Client: The target is a hydrophobin from Terfezia boudieri: MQLLTLAALTLSLFTTLTIADLTHQPTCHTTVYTCKGNIKCCTMPLQTGGTADVAAYCSPLNMTEQGCGVLNPICCRYDAEEALTPRGFTYLGCSNPGITHL

My starting design is an antibody Fv: VH: EVKLLESGGGLVQPGGSLKLSCAASGFTISNHYMNWVRQAPGKGLEWIGEIQPNNGKTNYTPSLKDKFIISRDNAKNTLYLQMIKVRSEDTALYYCVREDVTTFRFESWGQGTLVTVSA VL: QAVVTQESALTTSPGETVTLTCRSSTGAVTTSNYANWVQEKPDHLFTGLIGGTSNRVPGVPARFSGSLIGDKAALTITGAQTEDEAIYFCALFIFNVSVFGGGTKLTVL

In silico complex, binder last:
Amino acid sequence: MQLLTLAALTLSLFTTLTIADLTHQPTCHTTVYTCKGNIKCCTMPLQTGGTADVAAYCSPLNMTEQGCGVLNPICCRYDAEEALTPRGFTYLGCSNPGITHL
Amino acid sequence: EVKLLESGGGLVQPGGSLKLSCAASGFTISNHYMNWVRQAPGKGLEWIGEIQPNNGKTNYTPSLKDKFIISRDNAKNTLYLQMIKVRSEDTALYYCVREDVTTFRFESWGQGTLVTVSA
Amino acid sequence: QAVVTQESALTTSPGETVTLTCRSSTGAVTTSNYANWVQEKPDHLFTGLIGGTSNRVPGVPARFSGSLIGDKAALTITGAQTEDEAIYFCALFIFNVSVFGGGTKLTVL
């Protein structure tokens, strides 16, 4: 009884995921980012409320033409102060980039 | 003291080429956005393009992209504008402009160098 | 190609407050457009005033201020003086290129 229940649940989850993938149609948009500086890909959204706005837990690499994926794109001045933390790089002197979907 | 001195302007025939220079002193050009801006006689300002700090990437006004090449020589602290296949519409005063990386001000302007395109 | 639009001419008097505006054809002006204001005096004397929307160039009089008002960038001269008679250009950073407006001729009578 327990083995049949687990098998049925696994098949249902697999079927549901497959159906969702088939019904998804990608949208073809060109996203234009506007930034005087480097766009960093960060796990946190822009942190505000301090003396400077902060990009937290970022890759040290700048955003490429592939974008940041699920990470947050954050515009940091070329002179933004950098600090390495256990969770990644943090930058002081940042802002949200301009974002335009074409 | 920050100074920007443009040179290399003069008379050029249509279809010719010309390379303008901007000698900078009092700061390191590779640490700043450096811009070229022009003003045709009786006209307003037209941004030509920039070269970015450190990485040296360039951006241009799209309609001017194939007409100009911006470069710099960090050892000479000098900005350049290469003009390609000039036309009469390219007659203008050409300005070198320093832009600050912290505050984004167009805070230092050269005196300009005149380019005249005449048959 | 983005178009940046300014008033062609404005007239004010000494001591009055005047506001110049700078509009983008692509939408509302934000801090991501890094608005710049530049003054032109005879003959072709250019002086930077404001950059990054509101950052005054050192040495520029405090009567000059930059801001966003509605969907536009704005240069405000609080207590205009006769020496403020000039042409004022704005520039906006749009799609990673800078675009100048046509300039505003300010007359101080």
């Amino acid at each position: 009884m327990q083995l049949l229940t687990l098998a049925a649940l696994t098949l249902s989850l697999f079927t549901t995921l497959t159906i969702a993938d088939l019904t998804h149609q990608p949208t073809c948009h060109t996203t234009v980012y506007t930034c005087k500086g480097n766009i960093k890909c960060c796990t946190m959204p822009l942190q505000t409320g301090g003396t400077a706005d902060v990009a937290a837990y970022c890759s040290p690499l700048n955003m490429t033409e592939q974008g940041c994926g699920v990470l947050n794109p954050i515009c940091c001045r070329y002179d933004a102060e950098e600090a390495l933390t256990p969770r990644g790089f943090t930058y002081l002197g940042c802002s949200n980039p301009g974002i335009t979907h074409l | 003291e920050v100074k920007l001195l443009e040179s290399g302007g003069g008379l050029v025939q249509p279809g010719g080429s010309l390379k303008l220079s901007c000698a900078a002193s009092g700061f390191t050009i590779s640490n700043h956005y450096m811009n070229w801006v022009r003003q045709a006689p009786g006209k307003g300002l037209e941004w030509i393009g920039e070269i970015q700090p450190n990485n040296g990437k360039t951006n241009y006004t799209p309609s001017l992209k194939d007409k100009f090449i911006i470069s710099r020589d960090n050892a000479k602290n000098t900005l350049y504008l290469q003009m390609i296949k000039v036309r009469s519409e390219d007659t203008a005063l050409y300005y070198c402009v320093r832009e600050d990386v912290t505050t984004f001000r167009f805070e230092s302007w050269g005196q300009g160098t005149l380019v005249t395109v005449s048959a | 190609q983005a178009v940046v639009t300014q008033e062609s001419a404005l007239t004010t008097s000494p001591g009055e407050t005047v506001t110049l505006t700078c509009r983008s054809s692509t939408g509302a002006v934000t801090t991501s457009n890094y608005a710049n204001w530049v003054q032109e005096k005879p003959d072709h004397l250019f002086t930077g005033l404001i950059g990054g929307t509101s950052n005054r160039v050192p040495g520029v009089p405090a009567r000059f201020s930059g801001s966003l008002i509605g969907d536009k960038a704005a240069l405000t001269i609080t207590g205009a003086q006769t020496e403020d008679e000039a042409i004022y250009f704005c520039a906006l950073f749009i799609f990673n290129v800078s675009v100048f407006g046509g300039g505003t001729k300010l007359t101080v009578l």

How does it sit?

Consultant: All structures and binding outcomes here are computed, not measured. Numbering is sequential along each chain; H: and L: mark the heavy and light chains, and unprefixed residues are the target's.

Lys36 forms a salt bridge with H:Glu99 amid the rings of H:Tyr33, H:Phe104, L:Tyr34 and L:Phe93. The heavy chain also meets Arg77, Tyr78 and Asp79, while the light chain hydrogen-bonds to the target's backbone.

Client: Is the H:Y33F/H:E99T mutant predicted to lose affinity?

Consultant: Yes, predicted affinity is lost. In CDR-H1, phenylalanine keeps the packing but lacks the hydroxyl that bonds to the Lys36 and Gly37 backbone. In CDR-H3, threonine gives up the Lys36 salt bridge. H:Glu50 forms one instead, apparently without making up the loss.

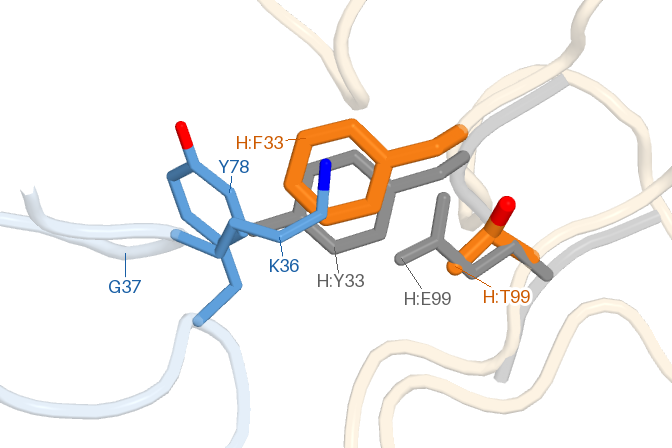
H:Y33F/H:E99T near Lys36, Gly37 and Tyr78, with old side chains gray, new ones orange and target residues blue. These views use one predicted model apiece and draw its polar contacts as dashes; the text counts only contacts that most of the models share.

Client: Does H:T102K/L:Y34R hurt binding?

Consultant: Yes, it badly hurts predicted binding. Originally, H:Thr102 hydrogen-bonds to Asp79, and L:Tyr34 in CDR-L1 lies against Lys36 and bonds to its backbone. The mutant has no reliable pose, so repulsion between arginine and Lys36 is only a possibility.

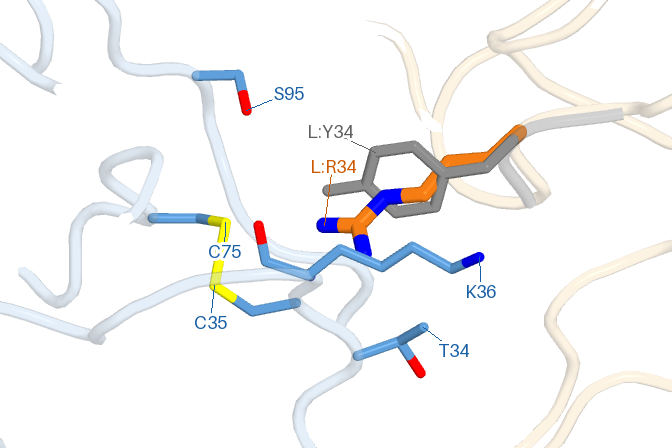
L:Y34R overlaid on the earlier pose, near Cys35 and Lys36.

Client: Describe the change in predicted affinity from H:Y33F/L:N96R.

Consultant: It falls sharply, and the binding position becomes uncertain. Besides the tyrosine hydroxyl, this removes the CDR-L3 amide that bonds to the backbone of Tyr33 and Cys35. Arginine may be too long to substitute.

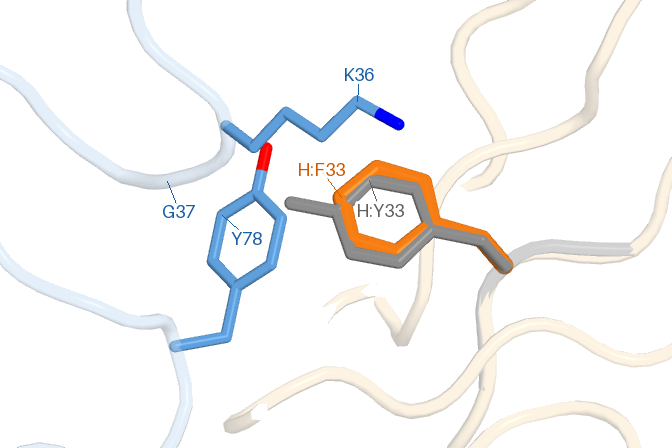
H:Y33F overlaid on the earlier pose, near Lys36, Gly37 and Tyr78.

Client: Is binding worse or better with L:Y34A/L:F93L?

Consultant: Far worse, by prediction. Both light-chain rings against Lys36 disappear, including the one that also covers Thr34. Smaller side chains probably leave the lysine poorly enclosed, though no dependable structure shows this.

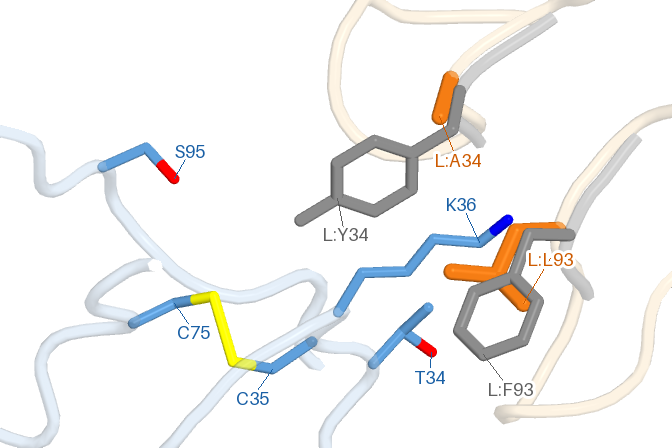
L:Y34A/L:F93L overlaid on the earlier pose, near Thr34 and Lys36.

Client: Does the L:F93S/L:N96R mutant lose affinity?

Consultant: Yes, much predicted affinity is lost, and the antibody cannot be placed confidently. CDR-L3 gives up both an aromatic surface and a backbone-binding amide; either could matter.

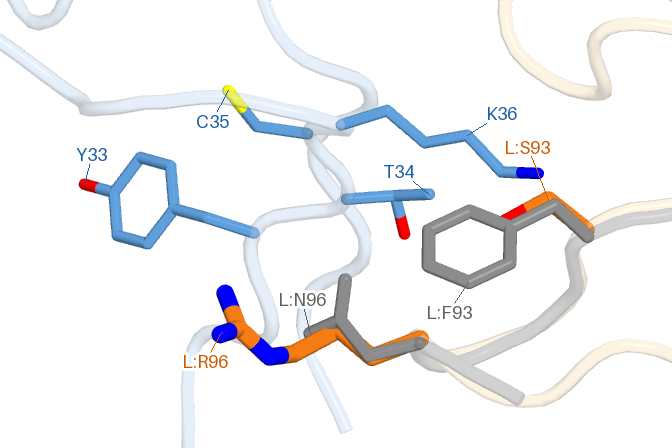
L:F93S/L:N96R overlaid on the earlier pose, beside Tyr33 through Lys36.

Client: Does H:P53F/L:Y34R hurt binding?

Consultant: Yes, modelled binding suffers greatly, with no trustworthy pose. H:Pro53 in CDR-H2 normally rests on Tyr78, where phenylalanine may be too bulky. Losing L:Tyr34 again is also a plausible cause.

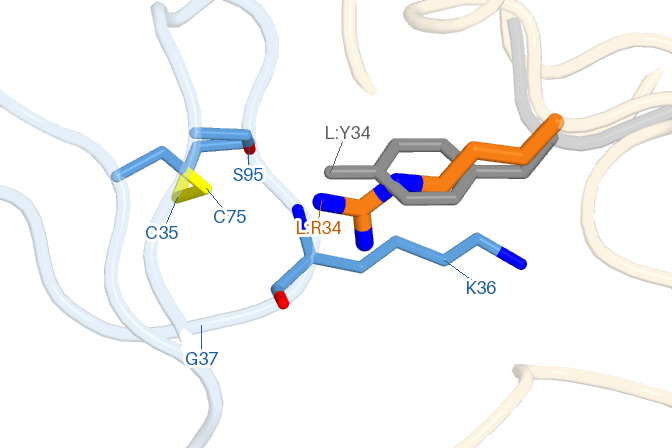
L:Y34R overlaid on the earlier pose, near Lys36 and Gly37.

Client: How does predicted affinity change with L:Y34S/L:F95R?

Consultant: It falls steeply. Serine is probably too short to reproduce tyrosine's hold on Lys36, and arginine puts a charge where L:Phe95 meets Thr100. The new contacts are uncertain.

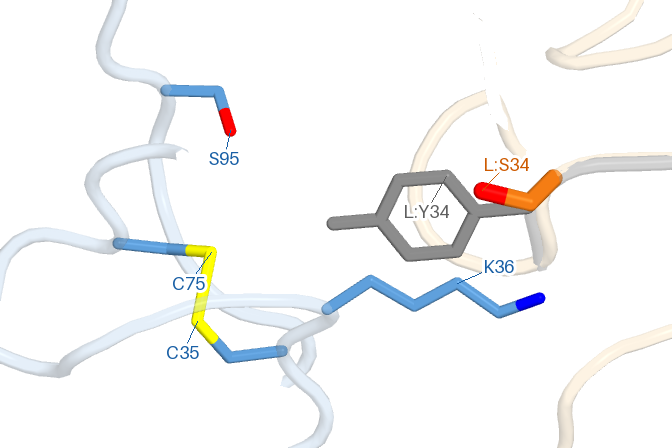
L:Y34S overlaid on the earlier pose, near Cys35 and Lys36.

Client: Is binding worse or better with L:Y34F/L:N96P?

Consultant: Much worse in the prediction, which finds no convincing arrangement. A ring remains at L:34, but neither new side chain can hydrogen-bond, suggesting that the bonds to the target's backbone matter. Proline may also distort CDR-L3.

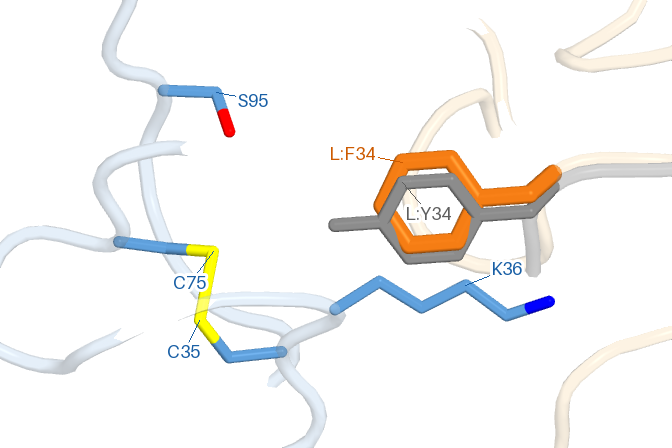
L:Y34F overlaid on the earlier pose, near Cys35 and Lys36.

Client: Does the H:F104T/L:N96R mutant lose affinity?

Consultant: Yes, a large loss is predicted. Threonine is unlikely to span Lys36 and Arg77 as H:Phe104 does from CDR-H3, and L:Asn96 is gone again. The pose is unreliable, and the two effects cannot be separated.

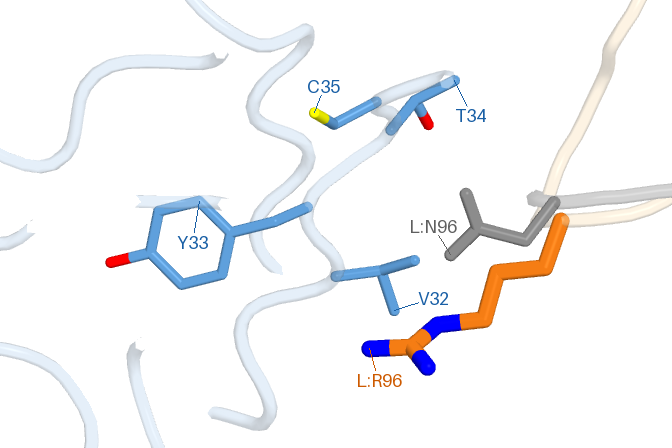
L:N96R overlaid on the earlier pose, beside Val32 through Cys35.

Client: Does H:T102K/H:F104Y hurt binding?

Consultant: No, predicted binding is essentially unchanged. Lysine trades the Asp79 hydrogen bond for packing and a salt bridge, but sits near the positive Arg77. Tyrosine keeps contact with Lys36 and loses Arg77. Gains and costs may cancel, and the starting sequence remains the working design.

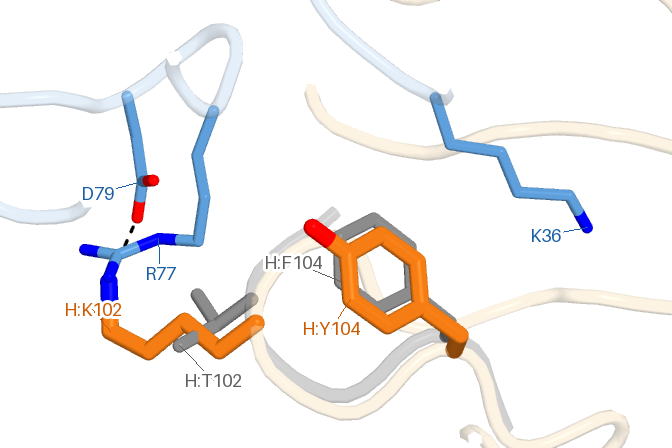
H:T102K/H:F104Y near Lys36, Arg77 and Asp79.

Client: Describe what H:Y33K/H:T102Y does to predicted affinity.

Consultant: It drops a long way. Lysine replaces a ring beside Lys36 with a like charge, and tyrosine may crowd Asp79. Both explanations are tentative without a dependable pose.

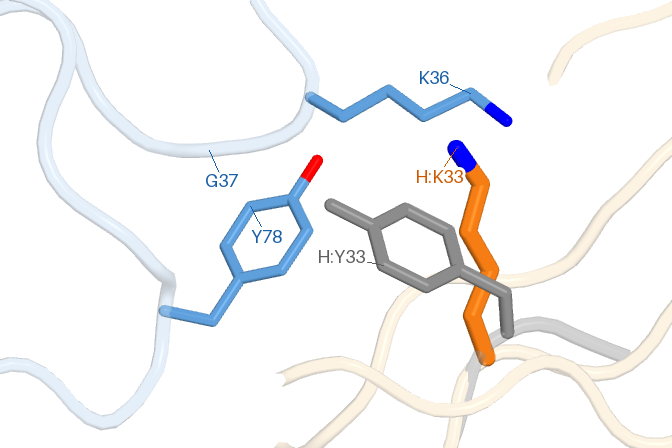
H:Y33K near Lys36, Gly37 and Tyr78.

Client: Is binding worse or better with H:T102F/L:F95H?

Consultant: Far worse, as modelled. Phenylalanine cannot supply threonine's hydrogen bond to Asp79, and histidine makes the ring near Thr100 more polar. Where either ends up is unclear.

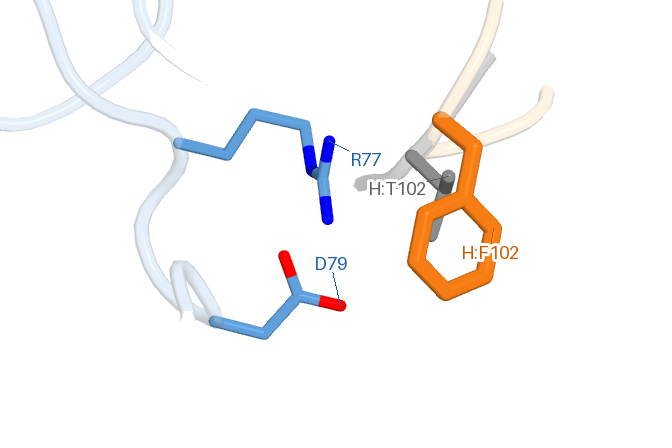
H:T102F near Arg77 and Asp79.

Client: Does the H:Y33F/L:F95I mutant lose affinity?

Consultant: No, it gains predicted affinity and becomes the working design. H:Phe33 still lies against Lys36 and Tyr78, without the backbone bonds. L:Ile95 leaves Thr100 and only grazes Val32 and Thr34. Elsewhere, H:Thr102 gains contact with Arg77, while L:Asn96 loses its bond to Tyr33. These contacts do not readily explain the gain, and neither replacement can take sole credit.

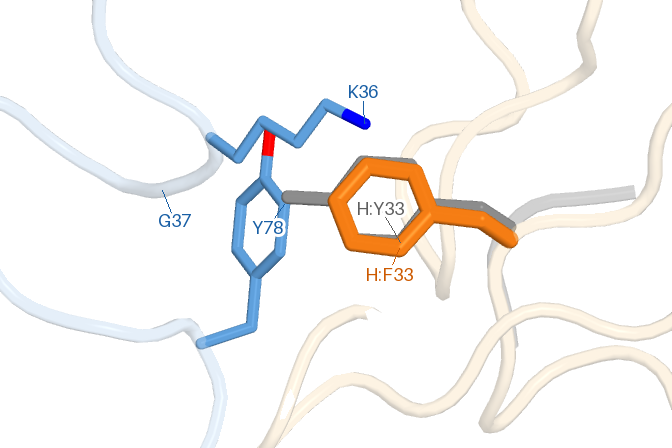
H:Y33F near Lys36, Gly37 and Tyr78.

Client: Does adding H:T102K/L:Y34N hurt binding?

Consultant: Yes, it severely hurts predicted binding. H:Lys102 again bridges to Asp79 close to Arg77. L:Asn34 hardly reaches Lys36, and L:Ser32 loses its backbone bond to Asn96. New contacts, including a salt bridge from H:Glu50 to Lys36, do not compensate. Since H:T102K is tolerated alongside H:F104Y, losing the tyrosine is the likelier cause.

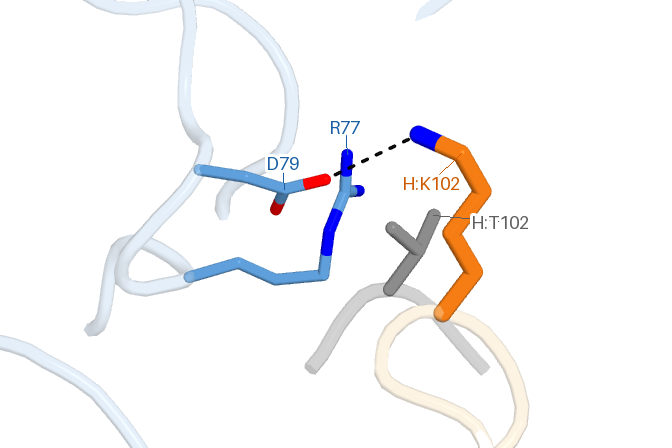
H:T102K near Arg77 and Asp79.

Client: How does predicted affinity respond to H:N55F/L:S32H?

Consultant: It falls. H:Asn55 in CDR-H2 only brushes Tyr78, and phenylalanine finds no lasting contact. In CDR-L1, histidine exchanges serine's bonds to the Asn96 and Gly98 backbone for packing against Pro97 and Gly98. The added bulk may suit one or both sites poorly.

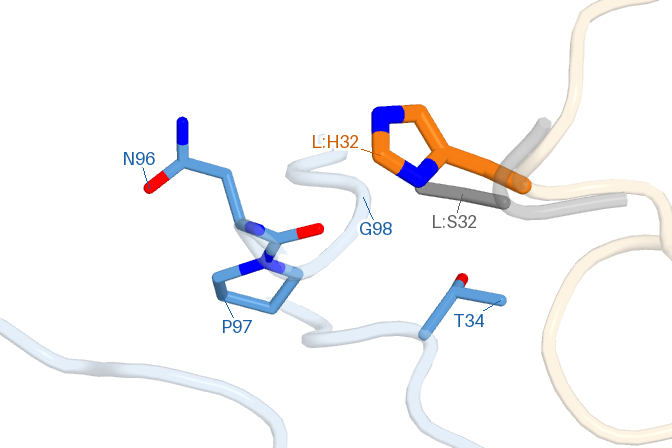
L:S32H near Asn96, Pro97 and Gly98.

Client: Is binding worse or better with H:F33V/L:S32N?

Consultant: Better, by prediction, and both replacements join the working design. Valine keeps contact with Tyr78 but leaves Lys36, while asparagine rests against Gly98 without serine's hydrogen bonds. H:Gln52 and H:Val101 now press against Tyr78, and H:Glu99 against Lys36, although H:Thr102 loses Arg77. The smaller valine may let its neighbours settle closer, but its effect is not isolated.

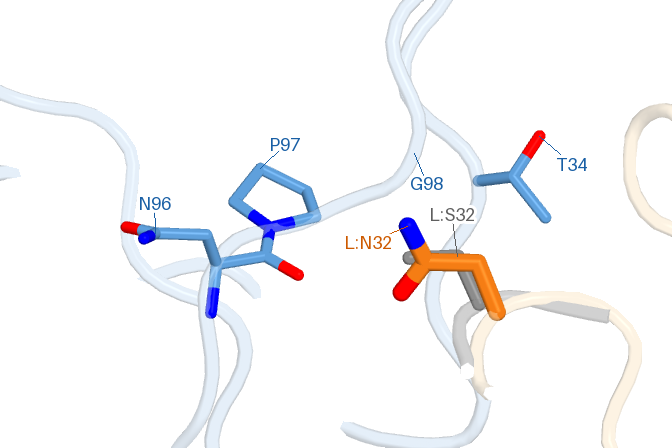
L:S32N near Asn96, Pro97 and Gly98.

Client: Which design is best overall?

Consultant: The one carrying H:Y33V/L:S32N/L:F95I, with a confidently modelled interface and far better predicted binding than the start: VH: EVKLLESGGGLVQPGGSLKLSCAASGFTISNHVMNWVRQAPGKGLEWIGEIQPNNGKTNYTPSLKDKFIISRDNAKNTLYLQMIKVRSEDTALYYCVREDVTTFRFESWGQGTLVTVSA VL: QAVVTQESALTTSPGETVTLTCRSSTGAVTTNNYANWVQEKPDHLFTGLIGGTSNRVPGVPARFSGSLIGDKAALTITGAQTEDEAIYFCALFIINVSVFGGGTKLTVL

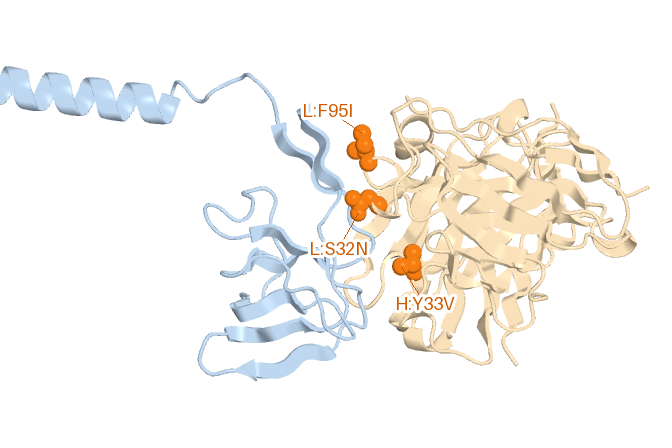
The final complex, with the target pale blue, the binder pale orange and the H:Y33V/L:S32N/L:F95I side chains as orange spheres.

Client: What does this target want from a binder?

Consultant: The predictions favor enclosing Lys36 with an acid at H:99 and aromatic rings at L:34, L:93 and H:104, while L:Tyr34 and L:Asn96 hydrogen-bond to the nearby backbone. Every mutant replacing either of those two fares far worse, though each also carries another replacement.

Around Tyr78, they favor compact packing from H:Val33, H:Gln52, H:Pro53 and H:Val101. Asp79 appears to suit a polar partner at H:102, such as threonine. At the edge, the best design sets L:Ile95 against Val32 and L:Asn32 against Gly98, and the original hydrogen bonds from H:33 and L:32 appear dispensable.

With the same caution about paired replacements, the predictions argue against positive side chains near Lys36 or at L:96, aromatic rings at H:102, and removing the acid at H:99.